# Side-chain swaps in a minibinder against the UPF0235 protein GX748_01945

The target was GX748_01945, a UPF0235 protein from the PVC group of bacteria, and the sequence used may represent one domain of it.

Target sequence: MPWLTPTSDGCTVTVKATPRANRSEITGADPDWLRVRLQAPPVDGKANTELAALFASIFSIPKRAVELLSGDTARLKRIKLHGVPAETAAAVVARLTHDA

The starting design was a 66-residue minibinder that met the target with two helices.

Starting sequence: SPEAEEHIQMIITFIENFLLAVGYIRRRARSRRDFRRRLRRNFRPFLRRLRLLIADFRAYLRRAAQ

This is the structural model for those sequences.
């Protein structure tokens, strides 16, 4: 799955963020990215802060373990999840985007 | 306290996420050897992070006792 890349100490994920939503959530997985909705407006890094908080909560890692690798001002972002193995990330996303 | 509950819930959820990964790997593994290889690849990073989460909780408890 192209949105997910294993690393030696976790994984990286590609997300496409849609700001100004009514709630913050992962809404689906396309081949090349996870679809993510964020409540925050796309200003002053607020969306990036909310994205880090969302992923920290989902994967139960501290916010500091969620690292934005690219896409600081873009909707298409790459994120490192320190300490989350790729197959763990895949399993959690599958649970969140499928009702089983 | 609410902060203590947050630490505990984070640890519980982290463990639950690993259990999801075990089931996910089991469904996709082609053999018992493949299952063990995938599980091993996931277990060491899991333990390393779990230790850090527990260390964070212990640090919180120390501060709260002061």
């Amino acid at each position: 799955m192209p949105w997910l890349t294993p690393t030696s100490d976790g994984c990286t994920v590609t997300v496409k963020a849609t700001p100004r939503a009514n709630r913050s959530e992962i809404t689906g997985a396309d081949p090349d990215w996870l679809r993510v909705r964020l409540q925050a407006p796309p200003v002053d890094g607020k969306a990036n802060t909310e994205l880090a908080a969302l992923f920290a909560s989902i994967f139960s890692i501290p916010k500091r373990a969620v690292e934005l690798l690219s896409g600081d001002t873009a909707r298409l972002k790459r994120i490192k999840l320190h300490g989350v193995p790729a197959e763990t990330a895949a399993a959690v996303v599958a649970r969140l985007t499928h009702d089983a | 306290s609410p902060e203590a509950e947050e630490h505990i819930q984070m640890i519980i959820t982290f463990i639950e996420n690993f259990l999801l990964a075990v089931g996910y790997i089991r469904r996709r593994a082609r053999s018992r050897r493949d299952f063990r290889r995938r599980l091993r690849r996931n277990f060491r990073p899991f333990l390393r992070r779990l230790r850090l989460l527990i260390a964070d909780f212990r640090a919180y408890l120390r501060r709260a006792a002061q």

The site on the target comprised a loop from Ser60 to Pro62, nearby Arg64, a stretch from His82 to Pro85, and the helix running from Glu87 past Arg95, with Ser8 and Asp9 at the edge. All structures and binding changes described here were predicted by a computational model, not observed in experiments. Each trial swapped two binder residues in the best design so far and was judged against that design.

Trial 1. Met10Phe/Phe14Tyr altered the first helix, where Met10 touched target Ser60 and made a backbone hydrogen bond with it, and Phe14 lay against Ser60 and Ile61. Predicted binding was essentially unchanged, and the starting design was retained. Phe10 kept the Ser60 contacts and reached Ile61, while Tyr14 lost Ile61 but gained a backbone hydrogen bond with Ser60. The salt bridge from binder Asp56 to target Arg64 disappeared, so gains and losses may have cancelled.

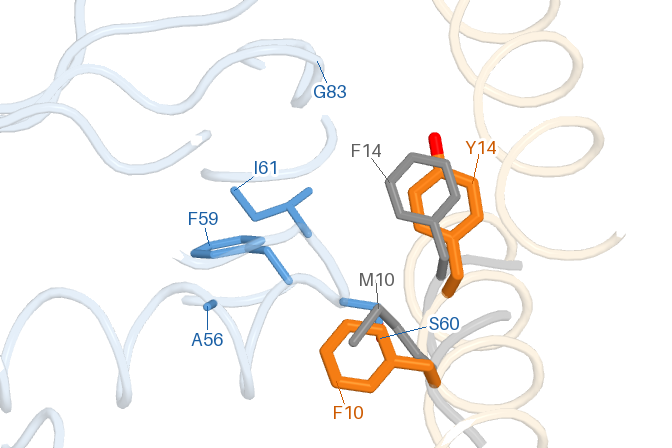
Met10Phe/Phe14Tyr near target Ser60 and Ile61, with old side chains in gray, new ones in orange and target residues in blue. Dashes in these pictures mark polar contacts in a single prediction; the text follows the consensus of the predictions, so the two can differ.

Trial 2. In Leu20Pro/Arg49Asn, the outgoing leucine had touched target Arg95, and the arginine had rested on Ile61 and Gly83 while hydrogen-bonding to the His82 backbone. The pair was expected to reduce affinity greatly, and the model could not place the binder reliably. Proline lacks the amide hydrogen needed within a helix and may have distorted it, although the shorter side chain at 49 could also have contributed.

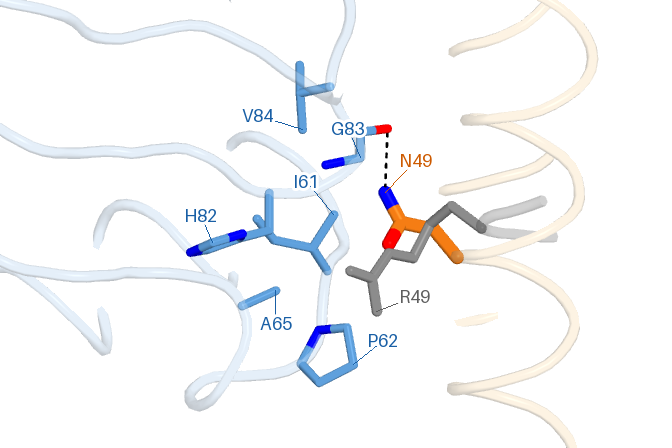
Arg49Asn beside target Ile61, His82 and Gly83.

Trial 3. Leu20Lys/Ile25Leu replaced the binder's nonpolar contacts with target Arg95 and Glu87, respectively. Predicted binding fell sharply, and no dependable complex emerged. Lysine would have brought a positive charge near Arg95, a plausible source of repulsion, but its effect was not separated from that of Leu25.

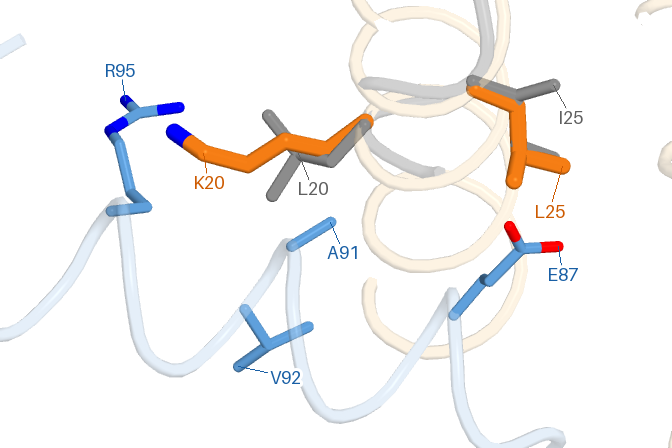
Leu20Lys/Ile25Leu laid onto the earlier design's pose, near target Glu87, Ala91 and Arg95.

Trial 4. Ala21Val/Tyr24His changed residues facing the target helix, Ala21 against Thr88 and Tyr24 against Ala90 and Ala91. A large loss of affinity was predicted, with the binder's position left uncertain. Branched valine may have crowded a space suited to alanine, and the smaller, more polar histidine may have covered the target's alanines poorly.

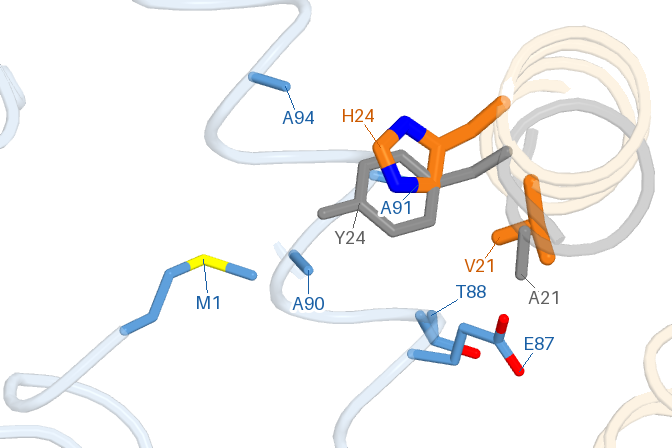
Ala21Val/Tyr24His facing target Thr88, Ala90 and Ala91.

Trial 5. Ile25Leu/Arg49Ile exchanged the isoleucine next to target Glu87 and the arginine spanning Ile61, His82 and Gly83. Predicted binding was reduced. Leu25 still touched Glu87, and Ile49 lay against all of the arginine's partners, though it could not hydrogen-bond to His82. Binder Met10 also lost its hydrogen bond with Ser60, and Arg38 fitted less closely against Glu87, suggesting a subtle change in seating that either swap could have caused.

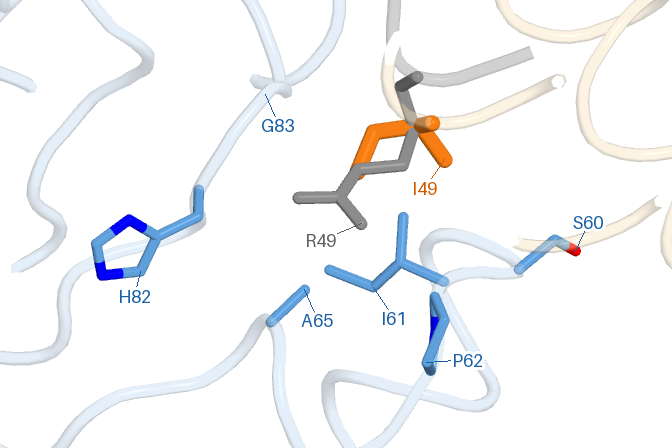
Arg49Ile among target Ile61, His82 and Gly83.

Trial 6. Thr13Trp/Asn42Phe put aromatic rings in place of a threonine touching target Ser60 and an asparagine that touched Pro85 and hydrogen-bonded to Glu87. The swaps were expected to reduce affinity severely, and no trustworthy arrangement was found. Either ring may have been too bulky for its place, and phenylalanine could not supply the hydrogen bond.

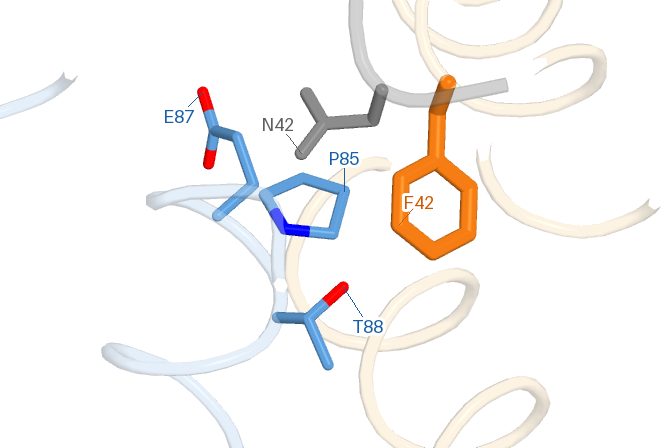
Asn42Phe near target Pro85, Glu87 and Thr88.

Trial 7. Arg48His/Asp56Glu involved the second helix, where Arg48 only grazed target Asp9 and Asp56 formed a salt bridge with Arg64. The model predicted about the same affinity, and the variant was not adopted. Neither new residue held a lasting contact. Binder Tyr24 gained contact with Glu87, while Met10, Phe14 and Arg38 each lost some packing. The Arg64 salt bridge thus appeared dispensable.

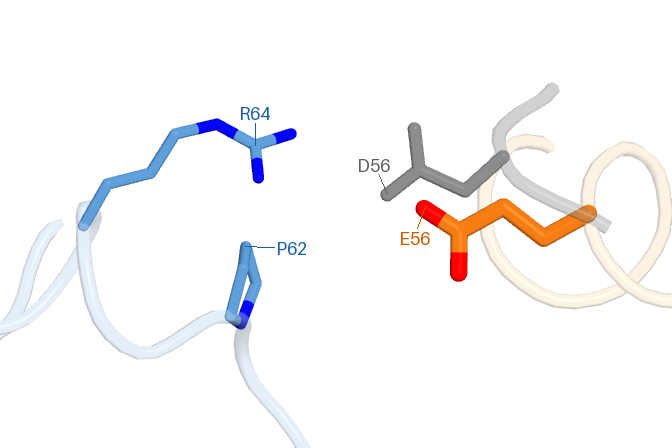
Asp56Glu near target Pro62 and Arg64.

Trial 8. Thr13Asp/Leu53Tyr approached one target loop from both helices, since Thr13 lay against Ser60 and Leu53 lightly brushed Ser60 and Pro62. Predicted binding was much reduced, and the model did not settle on a complex. Aspartate is costly to shield from water, and tyrosine may have needed more room than the loop allowed.

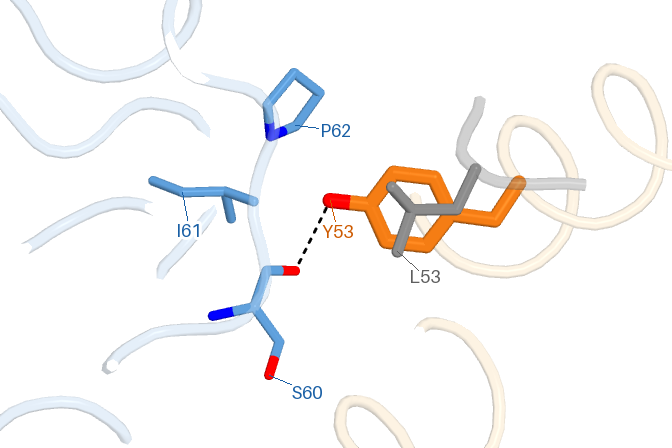
Leu53Tyr beside target Ser60, Ile61 and Pro62.

Trial 9. Tyr24Phe/Arg38His removed the hydroxyl from the ring covering target Ala90 and Ala91 and replaced an arginine salt-bridged to Glu87. This combination was expected to reduce affinity. Phe24 kept the alanine contacts, whereas His38 scarcely reached Glu87. The weakened contact with the glutamate was a likely cause, although a role for the hydroxyl could not be excluded.

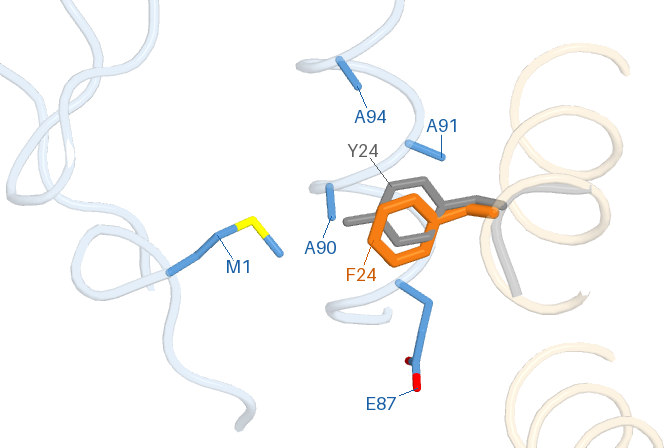
Tyr24Phe near target Glu87, Ala90 and Ala91.

Trial 10. Ala21Arg/Arg49Phe enlarged the residue facing target Thr88 and placed a ring where arginine had met Ile61, His82 and Gly83. Computed affinity dropped steeply, with no reliable placement of the binder. As in trial 4, a larger residue at 21 may have held the helices apart, and the rigid phenylalanine may also have fitted poorly.

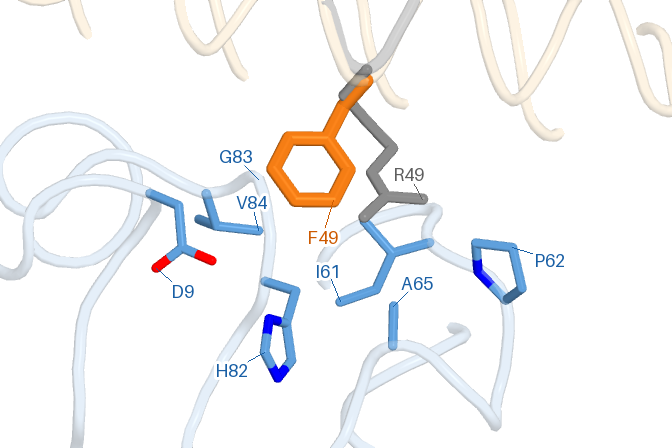
Arg49Phe laid onto the earlier design's pose, near target Ile61, His82 and Gly83.

Trial 11. Asn17Leu/Leu53Val replaced an asparagine that hydrogen-bonded to the target's Ile58 backbone and touched Val92, together with the leucine at the fringe of Ser60 and Pro62. Predicted binding was far weaker, and the geometry of the complex was unresolved. Leucine at 17 may have left a backbone group without a polar partner, while valine is less favorable than leucine in a helix.

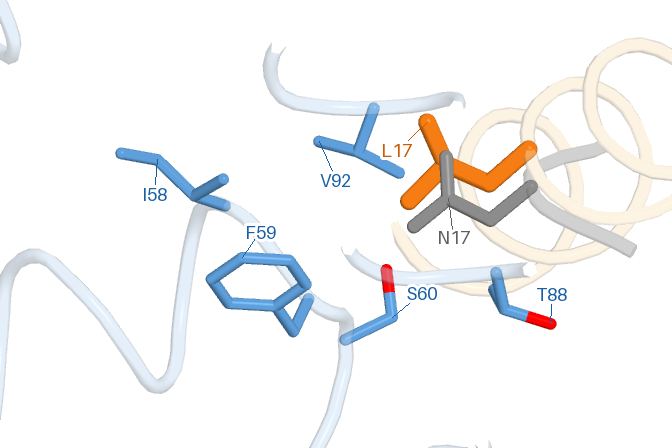
Asn17Leu near target Ile58, Thr88 and Val92.

Trial 12. Arg38Met/Arg49Gln neutralized the arginine paired with target Glu87 and the one bonded to the His82 backbone. No appreciable change in affinity was predicted, so the starting design remained the best design so far. Met38 lay against Glu87 and Gln49 against Ile61 and Gly83, without the former salt bridge or hydrogen bond. Together with trial 9, this suggested that reach and packing mattered more at 38 than charge.

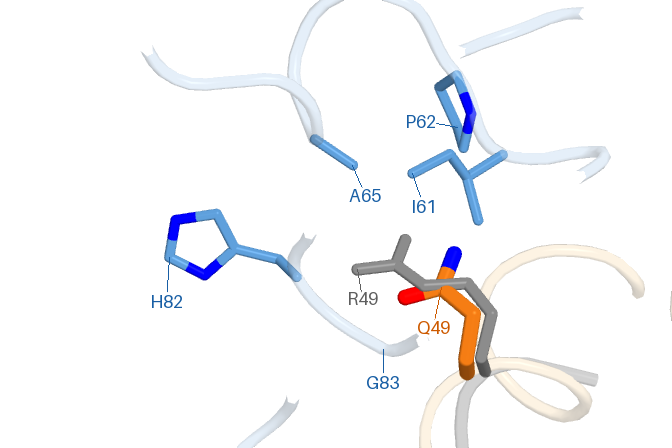
Arg49Gln beside target Ile61, His82 and Gly83.

Trial 13. Met10Arg/Arg49Ile changed the methionine at target Ser60 and the arginine lying across Ile61, His82 and Gly83. The pair was expected to enhance affinity and was carried forward as the best design so far. Arg10 hydrogen-bonded to the Ile61 backbone, and Ile49 nestled against Ile61, His82 and Gly83. Binder Asn17 moved from Ile58 and Val92 to a backbone hydrogen bond with Thr88, and Ala21 moved from Thr88 to Pro85. Because Ile49 had also appeared in trial 5, its predicted value seemed to depend on the accompanying swap.

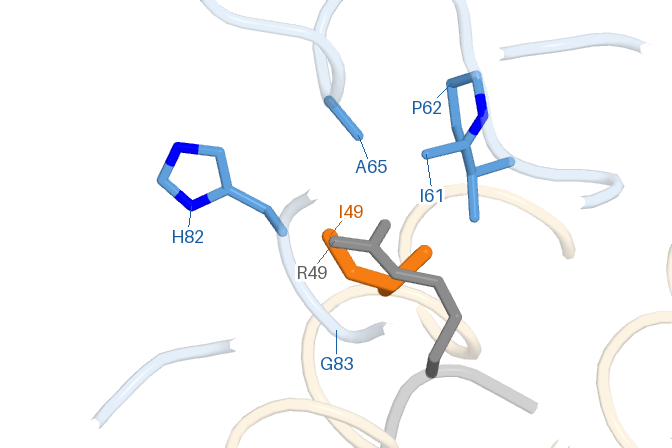
Arg49Ile against target Ile61, His82 and Gly83.

Trial 14. Pro45Asp/Leu52Phe altered a proline now resting on target Asp9 and a leucine that only skimmed Pro62 and Arg64. The model predicted a large reduction in binding and gave no dependable structure for the complex. Asp45 may have been repelled by Asp9, and removing proline could have reshaped the helix. The added bulk at 52 was not tested alone.

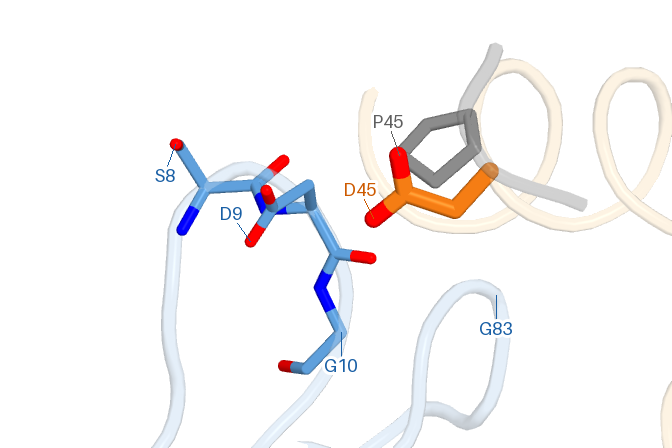
Pro45Asp laid onto the earlier design's pose, near target Ser8, Asp9 and Gly83.

Trial 15. Arg10Asn/Thr13Ser shortened the residue bonded to the target's Ile61 backbone and took a methyl group from the one touching Ser60. Predicted binding was greatly reduced. Both new side chains made only marginal contact with Ser60, and binder Leu53 lost Ile61, although Ala21 regained Thr88. The smaller residues probably held this loop too loosely.

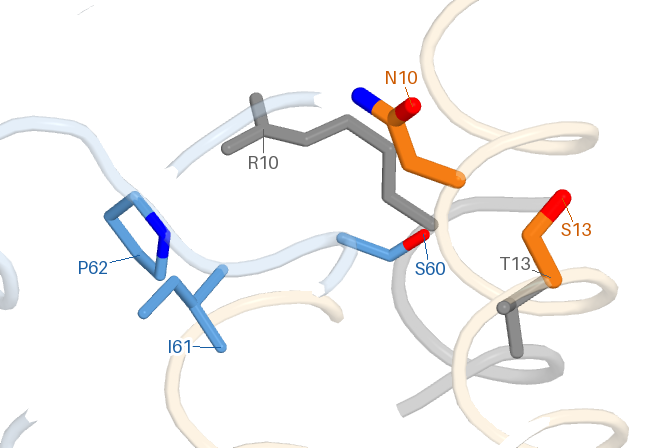
Arg10Asn/Thr13Ser near target Ser60, Ile61 and Pro62.

Trial 16. Arg10Thr/Leu53His replaced the same arginine and a leucine that by then lay against target Ile61 and Pro62. Predicted affinity stayed about level, and the design from trial 13 was kept. Thr10 hardly met Ser60, but His53 hydrogen-bonded to its backbone. The binder shifted, restoring the contacts of Asn17 with Ile58 and Val92 and bringing Leu20 to Val92, while Thr13 lost Ser60 and Phe14 lost Ile61 and Gly83. The new bond may have helped offset the loss of the arginine.

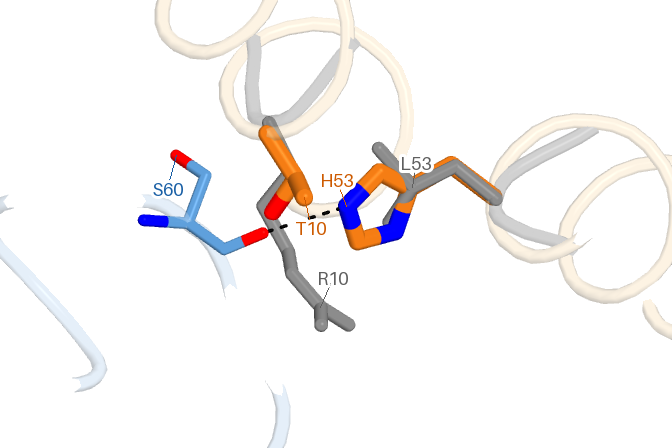
Arg10Thr/Leu53His near target Ser60, with the old binder laid onto the new pose.

Trial 17. Phe14Met/Ala21Pro exchanged the ring spanning target Ser60, Ile61 and Gly83 and the alanine against Pro85. Affinity was expected to fall markedly, and the binder could not be positioned with any certainty. Proline may have disrupted the first helix, and flexible methionine may have filled the ring's space less well.

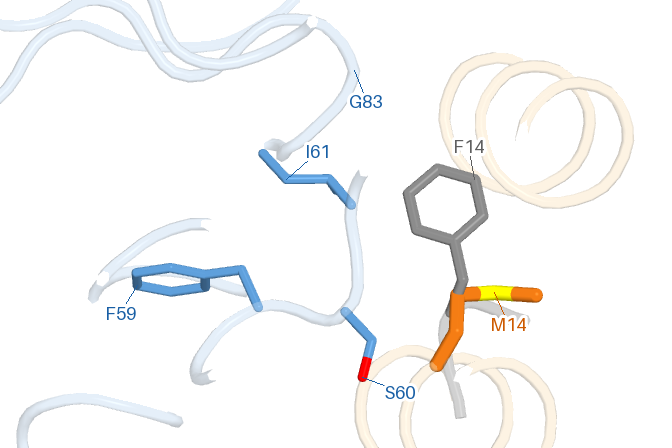
Phe14Met near target Ser60, Ile61 and Gly83.

Trial 18. Arg28Glu/Leu53Asn replaced an arginine with no persistent target contact and the leucine against target Ile61 and Pro62. Predicted binding was improved, and both swaps were kept. Asn53 retained contact with Pro62 and, like His53, hydrogen-bonded to the Ser60 backbone, which suggested that a compact polar residue suited this position. Glu28 lay near the like-charged Glu87, so its contacts offered no explanation for the gain, and neither swap was tested alone.

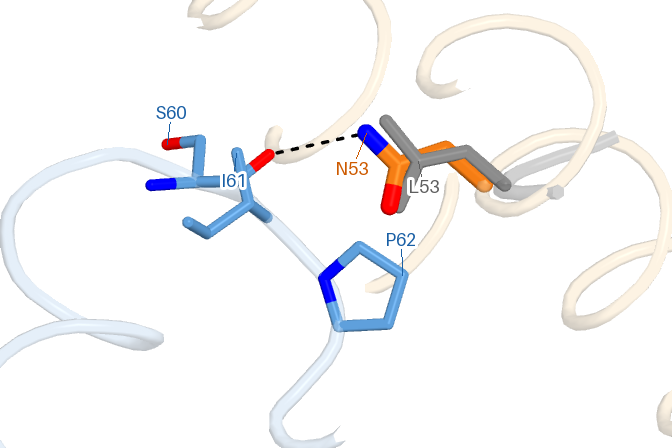
Leu53Asn beside target Ser60, Ile61 and Pro62.

The design from trial 18 was the best overall, carrying Met10Arg/Arg28Glu/Arg49Ile/Leu53Asn. Its interface was modelled with confidence, and its predicted binding was far better than that of the starting design.

Final sequence: SPEAEEHIQRIITFIENFLLAVGYIRREARSRRDFRRRLRRNFRPFLRILRLNIADFRAYLRRAAQ

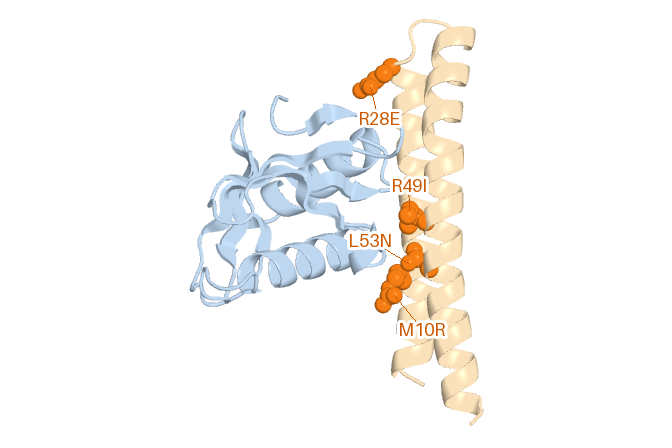
The whole final complex, with the target in pale blue, the binder in pale orange and the side chains that differ from the start as orange spheres.

Because all swaps came in pairs, the preferences at single positions remain inferences. At the target's Ser60 to Pro62 loop, the predictions favored arginine at binder position 10, which in the final model simply lay against Ser60, along with threonine at 13 and a compact donor at 53 able to hydrogen-bond to the backbone. Across Ile61 and Gly83 they favored an aromatic ring at 14 and, alongside Arg10, isoleucine at 49. Along Pro85 and the following helix, they favored a small residue at 21, polar asparagines at 17 and 42, nonpolar Leu20 and Ile25, tyrosine at 24, and a side chain at 38 long enough to reach Glu87. The salt bridges from positions 38 and 56 appeared less important than close fit. The predictions argued against new prolines in the first helix, added bulk at 13, 21 or 42, lysine near target Arg95 and aspartate near target Asp9.